# Substitutions in an antibody Fv against a bacterial anti-sigma factor antagonist

The target is a bacterial anti-sigma factor antagonist, or possibly one domain of it.

Target sequence: MAVVGRLDAAQAPAAQTFLDRLSGPVVLDCTRLDYISSAGLGVLLKTQKRLMANAGRLRLRGVSRHVRDILVYSGFDQIIEIEAAP

Starting Fv: VH: QVQLQQSGPRLVRPSQTLSLTCAISGDSIRGWLVFWSWIRQSPSRGLEWLGRTYAYHPGGDDYAVSVKSRITVNPDTSRNQFTLQLNSVTPEDTALYYCARILLVVLDEREDFFYWGQGTLVTVSS VL: QSALTQPASVSGSPGQSITISCTGTSSNIGYHDSISWYQQHPDKAPKVLLYEVSKRASGVSSRFSGSKSGNTASLTISGLQAEDQADYHCSSGGIFTEIVFGGGTKLTVL

A model of the two together, with the target as the first chain:
Amino acid sequence: MAVVGRLDAAQAPAAQTFLDRLSGPVVLDCTRLDYISSAGLGVLLKTQKRLMANAGRLRLRGVSRHVRDILVYSGFDQIIEIEAAP
Amino acid sequence: QVQLQQSGPRLVRPSQTLSLTCAISGDSIRGWLVFWSWIRQSPSRGLEWLGRTYAYHPGGDDYAVSVKSRITVNPDTSRNQFTLQLNSVTPEDTALYYCARILLVVLDEREDFFYWGQGTLVTVSS
Amino acid sequence: QSALTQPASVSGSPGQSITISCTGTSSNIGYHDSISWYQQHPDKAPKVLLYEVSKRASGVSSRFSGSKSGNTASLTISGLQAEDQADYHCSSGGIFTEIVFGGGTKLTVL
Repeated sequence: MAVVGRLDAAQAPAAQTFLDRLSGPVVLDCTRLDYISSAGLGVLLKTQKRLMANAGRLRLRGVSRHVRDILVYSGFDQIIEIEAAP
Repeated sequence: QVQLQQSGPRLVRPSQTLSLTCAISGDSIRGWLVFWSWIRQSPSRGLEWLGRTYAYHPGGDDYAVSVKSRITVNPDTSRNQFTLQLNSVTPEDTALYYCARILLVVLDEREDFFYWGQGTLVTVSS
Repeated sequence: QSALTQPASVSGSPGQSITISCTGTSSNIGYHDSISWYQQHPDKAPKVLLYEVSKRASGVSSRFSGSKSGNTASLTISGLQAEDQADYHCSSGGIFTEIVFGGGTKLTVL
């Protein structure tokens, strides 16, 4: 699944609703993700908790340097797998 | 119930170091996704964020550009508190100083995103 | 000089609705959604009202609502009450950036 543009307060409800339909292992394609806010981080955390409760997990692919720095600094990289840059 | 209790001197002379302490109860200073911050308020500049520590992650401190050369915010995990040190103060540093707890992510809607301490008025004068 | 511009004062009568603006740039308001609003009564610490543009903090009345359009964030207070008379501040930032505040708005309830 691909995330395009911004994962912010405006987009978070729709993103959460879509992700809530998914089960099993989920890979988010973040190559076109330009921005993530606290609301967006909340979406990722809630999704990961739900997937892990059902033998799945969330992985992030194509994460930009900026978004990666946010994830690492906050400690989200400890609980959500971020694929290495190519 | 989280509580922040501030302490420290109310009068500091110019060129000295302003030091304040914020003691935390009802939460851990090492909490994941919790930023421990200092903000000040003065009539001339209004509210001003000074800096923070994020004791969960190494290198978790960050400071406002305007004070970055003079400020340190240090966590003390053994006492569950954090401190402000502002060096080389001038009368322009006279302000009401607040410590604060700021959540990076709000998962429980019953928690306050931004919880303020009681405030400490610090006067810098001869 | 504040990074975010608020009107110095606004006024309204009990029962009216009022809106307080907070204008910045594309980099701190337009592109950003870490926008918060605070209420401050005299001699008291500020209290958060809204965060992430429009989410109400715990225990905050639904009379307080927030929005953003372009480079301007707005706080709307409906059904004004005497107790709403206070200073109101906006802020932007807070994840991994500095927090910047507006200059504050004094609300008078007539």

The site combines helices and loops. It offers a hydrophobic surface (L41, L45, I70, V72, Y73, F76, I79) alongside polar and charged residues such as R6, D8, Y35, S37, S38 and S74.

Binder residues carry the prefix VH or VL, and unprefixed residues belong to the target. Numbering is sequential along each chain and follows no antibody scheme. Each trial modifies the best design so far, called the baseline. All structures and outcomes here are model predictions, not experimental results.

## 1. VL S34W

Flagging VL S34W: binding is predicted to be looser than the baseline's. The serine, in CDR-L1, has no stable contact with the target, and the tryptophan variant cannot be placed reliably. An indole may be too bulky for the space beside Y35 through S38. The baseline is unchanged.

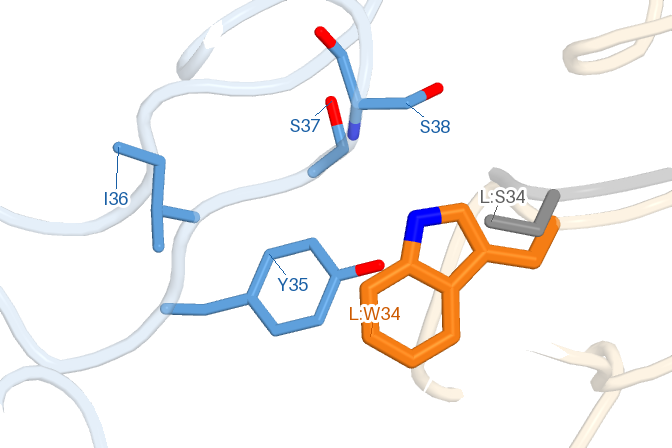
VL S34W near target Y35, I36, S37 and S38, with the old side chain gray, the new one orange and target residues blue. Throughout, dashed lines are the polar contacts of just the one model drawn; the discussion ignores those that don't recur across predictions.

## 2. VL F96L

The VL F96L variant looks like a better binder than the baseline in the model. In CDR-L3, phenylalanine rests against I70 and Y73. Leucine keeps both contacts and also reaches D69, suggesting that a smaller, branched hydrophobe fits this helix better than a flat ring. The substitution is carried forward.

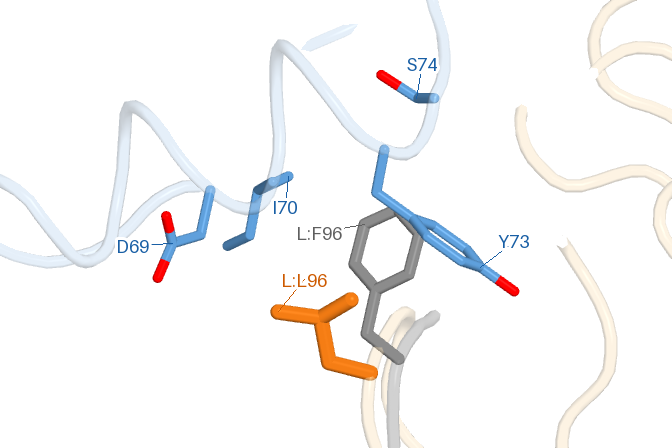
VL F96L with target D69, I70, Y73 and S74.

## 3. VH R52D

The entry for VH R52D reads: predicted to bind far more loosely than the baseline. This CDR-H2 arginine hydrogen-bonds to Y73, whereas aspartate yields no dependable complex. Shorter and oppositely charged, it probably cannot reach the tyrosine and may disturb the surrounding loop. Arginine stays.

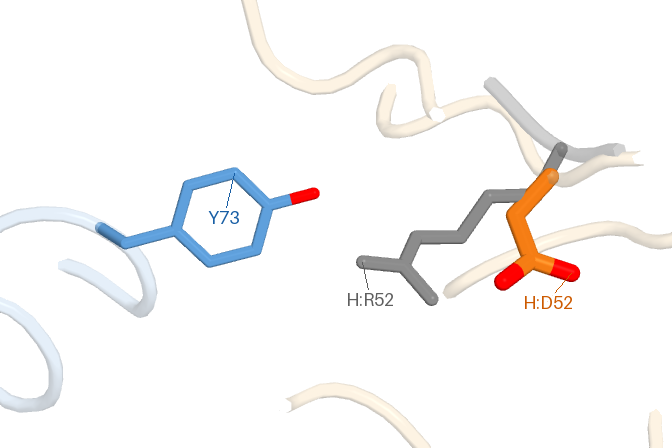
VH R52D laid onto the earlier design's pose, with target Y73.

## 4. VH G31S

If we introduce VH G31S, we expect tighter binding. Neither residue makes a persistent target contact from this CDR-H1 position, so the contacts do not explain the gain. Serine is less flexible than glycine and might steady the loop bearing VH W32. The variant becomes the baseline.

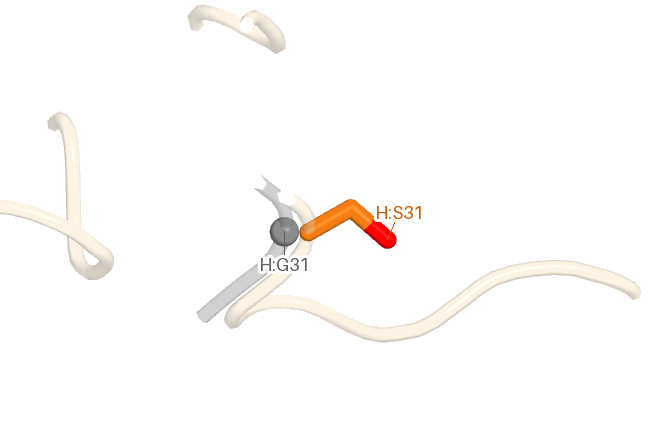
VH G31S, with no target residue close enough to draw.

## 5. VH Y54N

After VH Y54N, the binder shows a large loss in predicted affinity. The CDR-H2 tyrosine lies against S74 and hydrogen-bonds to its backbone. With asparagine, the binding mode becomes uncertain. An amide can form hydrogen bonds too, but it presumably lacks the reach and packing surface of the phenol. Tyrosine is retained.

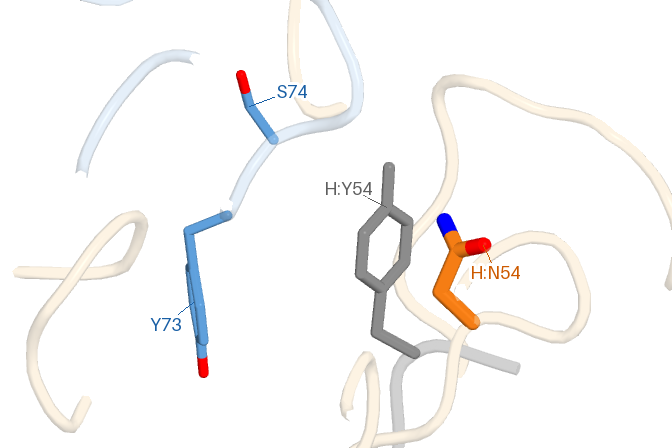
VH Y54N with target Y73 and S74.

## 6. VH L104N

Flagging VH L104N: modelled binding is far looser than the baseline's. In CDR-H3, leucine contacts S74 while its backbone hydrogen-bonds to S38. The asparagine variant has no trustworthy placement. Since asparagine offers the same backbone groups, the likely cause is the exchange of a nonpolar side chain for a polar one. The substitution is dropped.

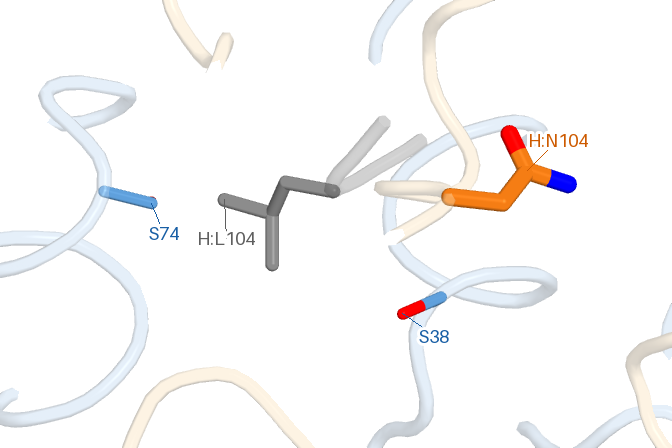
VH L104N laid onto the earlier design's pose, with target S38 and S74.

## 7. VL S34E

By prediction, the VL S34E variant is a better binder than the baseline. Where serine makes no lasting contact, glutamate hydrogen-bonds to Y35 and to both the side chain and backbone of S38, and fits against S37 and S38. Elsewhere, VL I95 gains contact with L41.

Glutamate appears long enough to bring hydrogen-bond acceptors to this hydroxyl-rich patch, yet slender enough to fit where tryptophan may not. It joins the baseline.

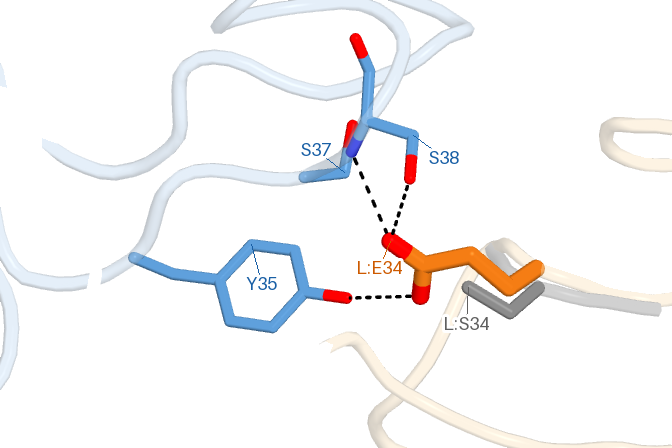
VL S34E with target Y35, S37 and S38.

## 8. VH W32G

VH W32G is logged as far looser than the baseline in computed binding. The CDR-H1 tryptophan covers L45, F76 and I79 and hydrogen-bonds to the S74 backbone. With glycine, no convincing complex emerges. Removing the indole probably strips away a central hydrophobic anchor and loosens the loop as well. Tryptophan stays.

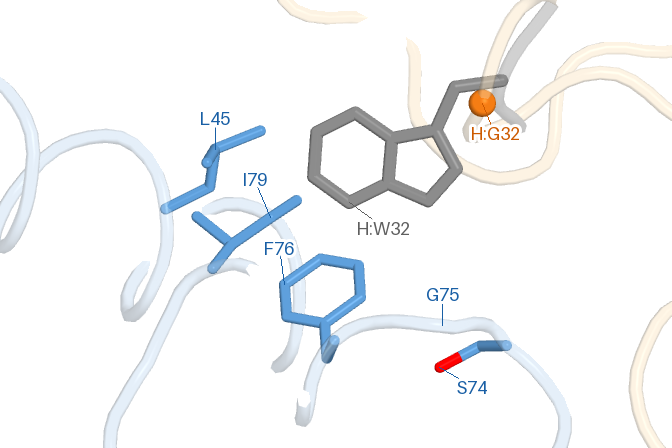
VH W32G with target L45, S74, G75, F76 and I79.

## 9. VH F114A

If we introduce VH F114A, the model gives tighter binding. This CDR-H3 position has no consistent target contact before or after, but other contacts shift. VH Y54 and VL I95 now pack against Y73, and VH H57 against V72, while VH V105 loses F76. Removing the ring may let the loops settle differently, which would make the benefit indirect. Alanine is carried forward.

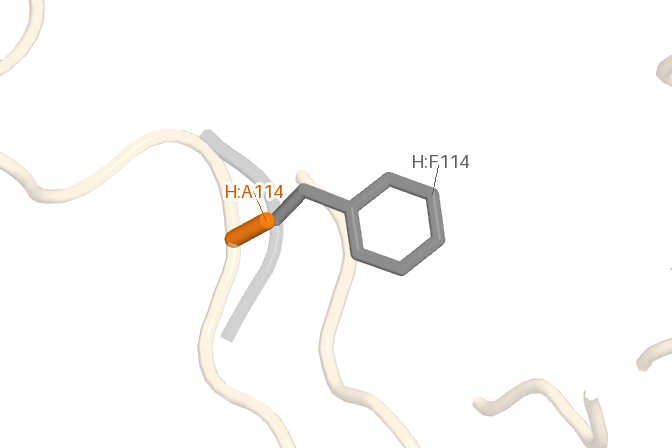
VH F114A, with no target residue near enough to show.

## 10. VH V105D

After VH V105D, expected affinity falls far below the baseline's. The CDR-H3 valine sits against L41, and the aspartate variant cannot be positioned with confidence. Burying a carboxylate beside leucine would cost its hydration with little in return, a plausible reason for the drop. Valine is kept.

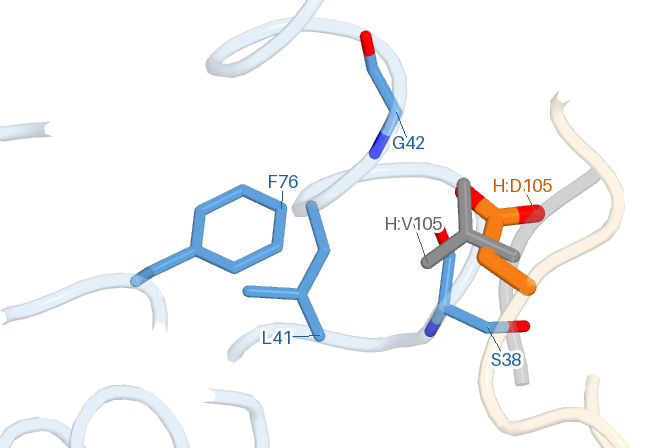
VH V105D with target S38, L41, G42 and F76.

## 11. VH G59Q

Flagging VH G59Q: predicted binding is about the same as the baseline's. Both glycine and glutamine only graze Y73 from CDR-H2. Elsewhere, VH H57 loses contact with V72, and VL D33 trades its hydrogen bond to S37 for one from its own backbone to Y35. The position seems peripheral enough to accept a longer side chain. With no gain, the baseline stands.

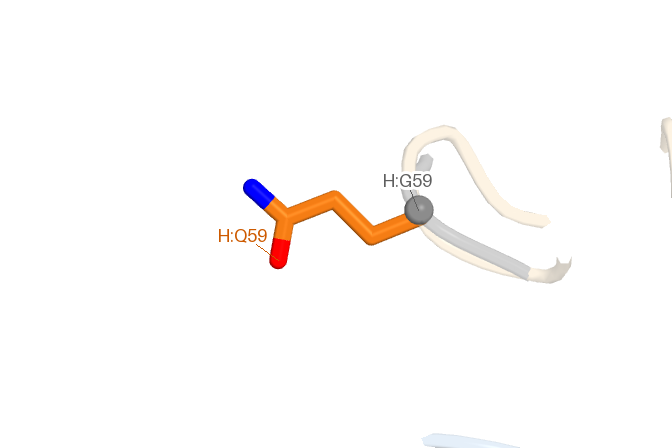
VH G59Q, with no target residue within drawing range.

## 12. VL D33M

The VL D33M variant looks like a worse binder than the baseline in the model. The CDR-L1 aspartate sits close to the like-charged D8, but it packs against D8 and A9 and hydrogen-bonds to S37 and the A9 backbone. Methionine retains only the D8 contact and adds a bond from its backbone to Y35. VL H32 also loses its hydrogen bond to Y35, and VL I95 its contact with S37.

Disrupting this network apparently costs more than relieving the charge repulsion returns. Aspartate stays.

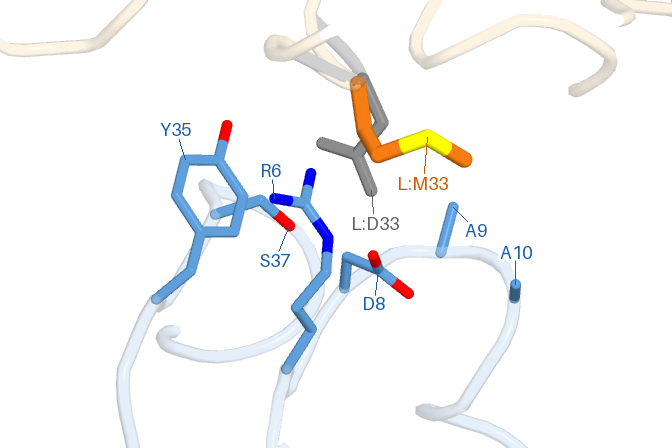
VL D33M with target D8, A9, Y35 and S37 among the residues drawn.

## 13. VL D33N

The entry for VL D33N reads: predicted looser than the baseline. Asparagine preserves the packing against D8 and A9 and the bond to the A9 backbone, and its own backbone bonds to Y35. VL Y31 gains a hydrogen bond to H66. As with methionine, however, the bond to S37 disappears, VL H32 loses its bond to Y35, and VL I95 leaves S37.

The carboxylate thus seems to organize several neighboring contacts. Its S37 bond alone may not be decisive, since trial 11 loses it without evident cost. The baseline is unchanged.

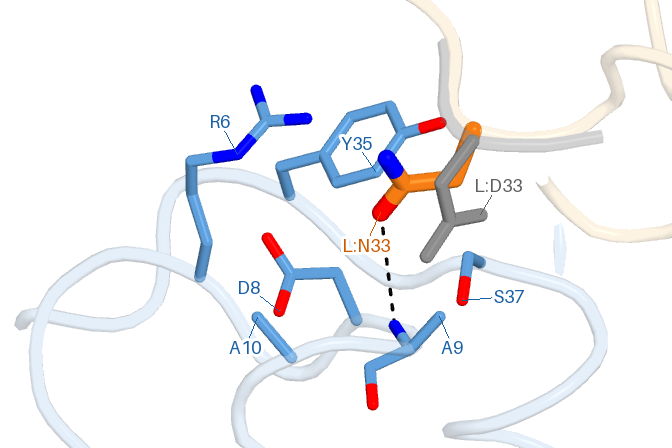
VL D33N with target R6, D8, A9, A10, Y35 and S37.

## 14. VH L107Q

If we introduce VH L107Q, we expect binding to hold steady. In CDR-H3, leucine leans on L45 and K46. Glutamine keeps L45, gives up K46 and hydrogen-bonds to K49. The new polar contact plausibly offsets the lost packing. Leucine remains in the baseline.

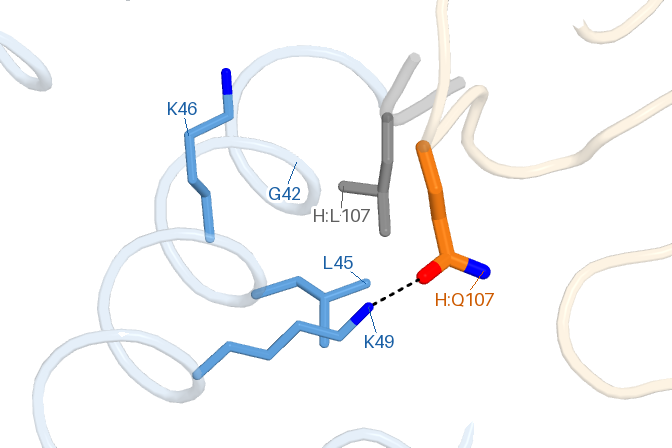
VH L107Q with target G42, L45, K46 and K49.

## 15. VH Y54H

After VH Y54H, the binder shows a loss in computed affinity. Tyrosine packs against Y73 and S74 and bonds to the S74 backbone, whereas histidine only brushes Y73. VH D62 gains a hydrogen bond to Y73, but the VH G60 backbone loses its own, and VL D33 loses its bond to S37.

The penalty is milder than with asparagine, although the baselines differ. A smaller ring may preserve some of the shape without matching tyrosine's reach. Tyrosine stays.

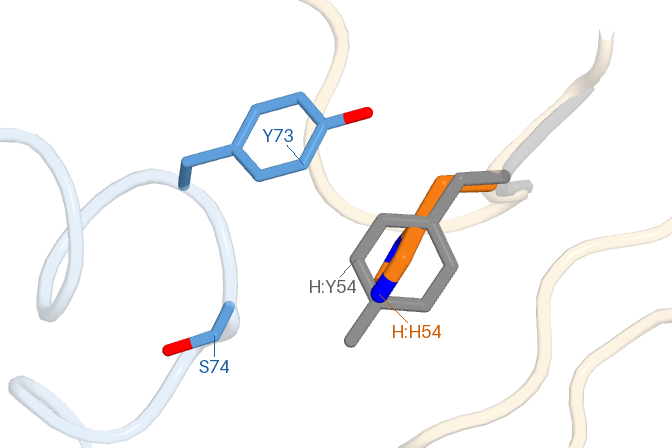
VH Y54H with target Y73 and S74.

## The resulting design

The best design carries VH G31S, VH F114A, VL S34E and VL F96L. It is predicted to bind far better than the starting Fv, and its interface is modelled with confidence.

Final Fv: VH: QVQLQQSGPRLVRPSQTLSLTCAISGDSIRSWLVFWSWIRQSPSRGLEWLGRTYAYHPGGDDYAVSVKSRITVNPDTSRNQFTLQLNSVTPEDTALYYCARILLVVLDEREDFAYWGQGTLVTVSS VL: QSALTQPASVSGSPGQSITISCTGTSSNIGYHDEISWYQQHPDKAPKVLLYEVSKRASGVSSRFSGSKSGNTASLTISGLQAEDQADYHCSSGGILTEIVFGGGTKLTVL

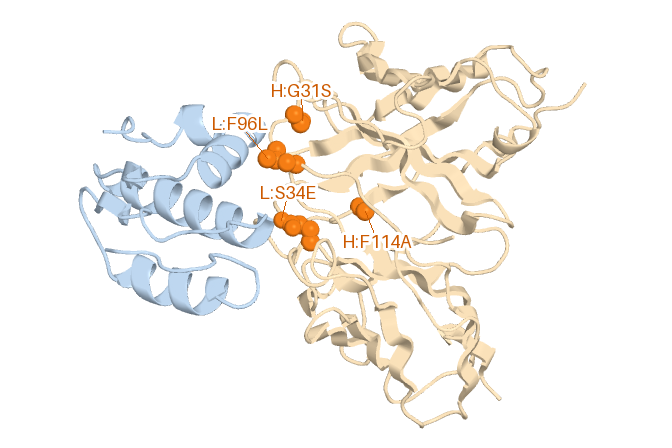
The whole final complex, with the target pale blue, the binder pale orange and side chains that differ from the start as orange spheres.

## What this target wants

On the hydrophobic surface, the predictions favor tryptophan at VH 32 over L45, F76 and I79, nonpolar side chains at VH 104 and VH 105, and leucine over phenylalanine at VL 96. Around Y73 and S74, they favor long hydrogen-bonding side chains: arginine at VH 52 and tyrosine at VH 54.

At the polar patch around Y35, S37 and S38, they favor carboxylates: glutamate at VL 34 and aspartate at VL 33, despite nearby D8. Serine at VH 31 and alanine at VH 114 appear to help indirectly, while VH 59 and VH 107 tolerate glutamine without gain.

The predictions argue against shortening the side chains at VH 32, VH 52 or VH 54, making VH 104 or VH 105 polar, neutralizing VL 33, and placing a bulky aromatic at VL 34.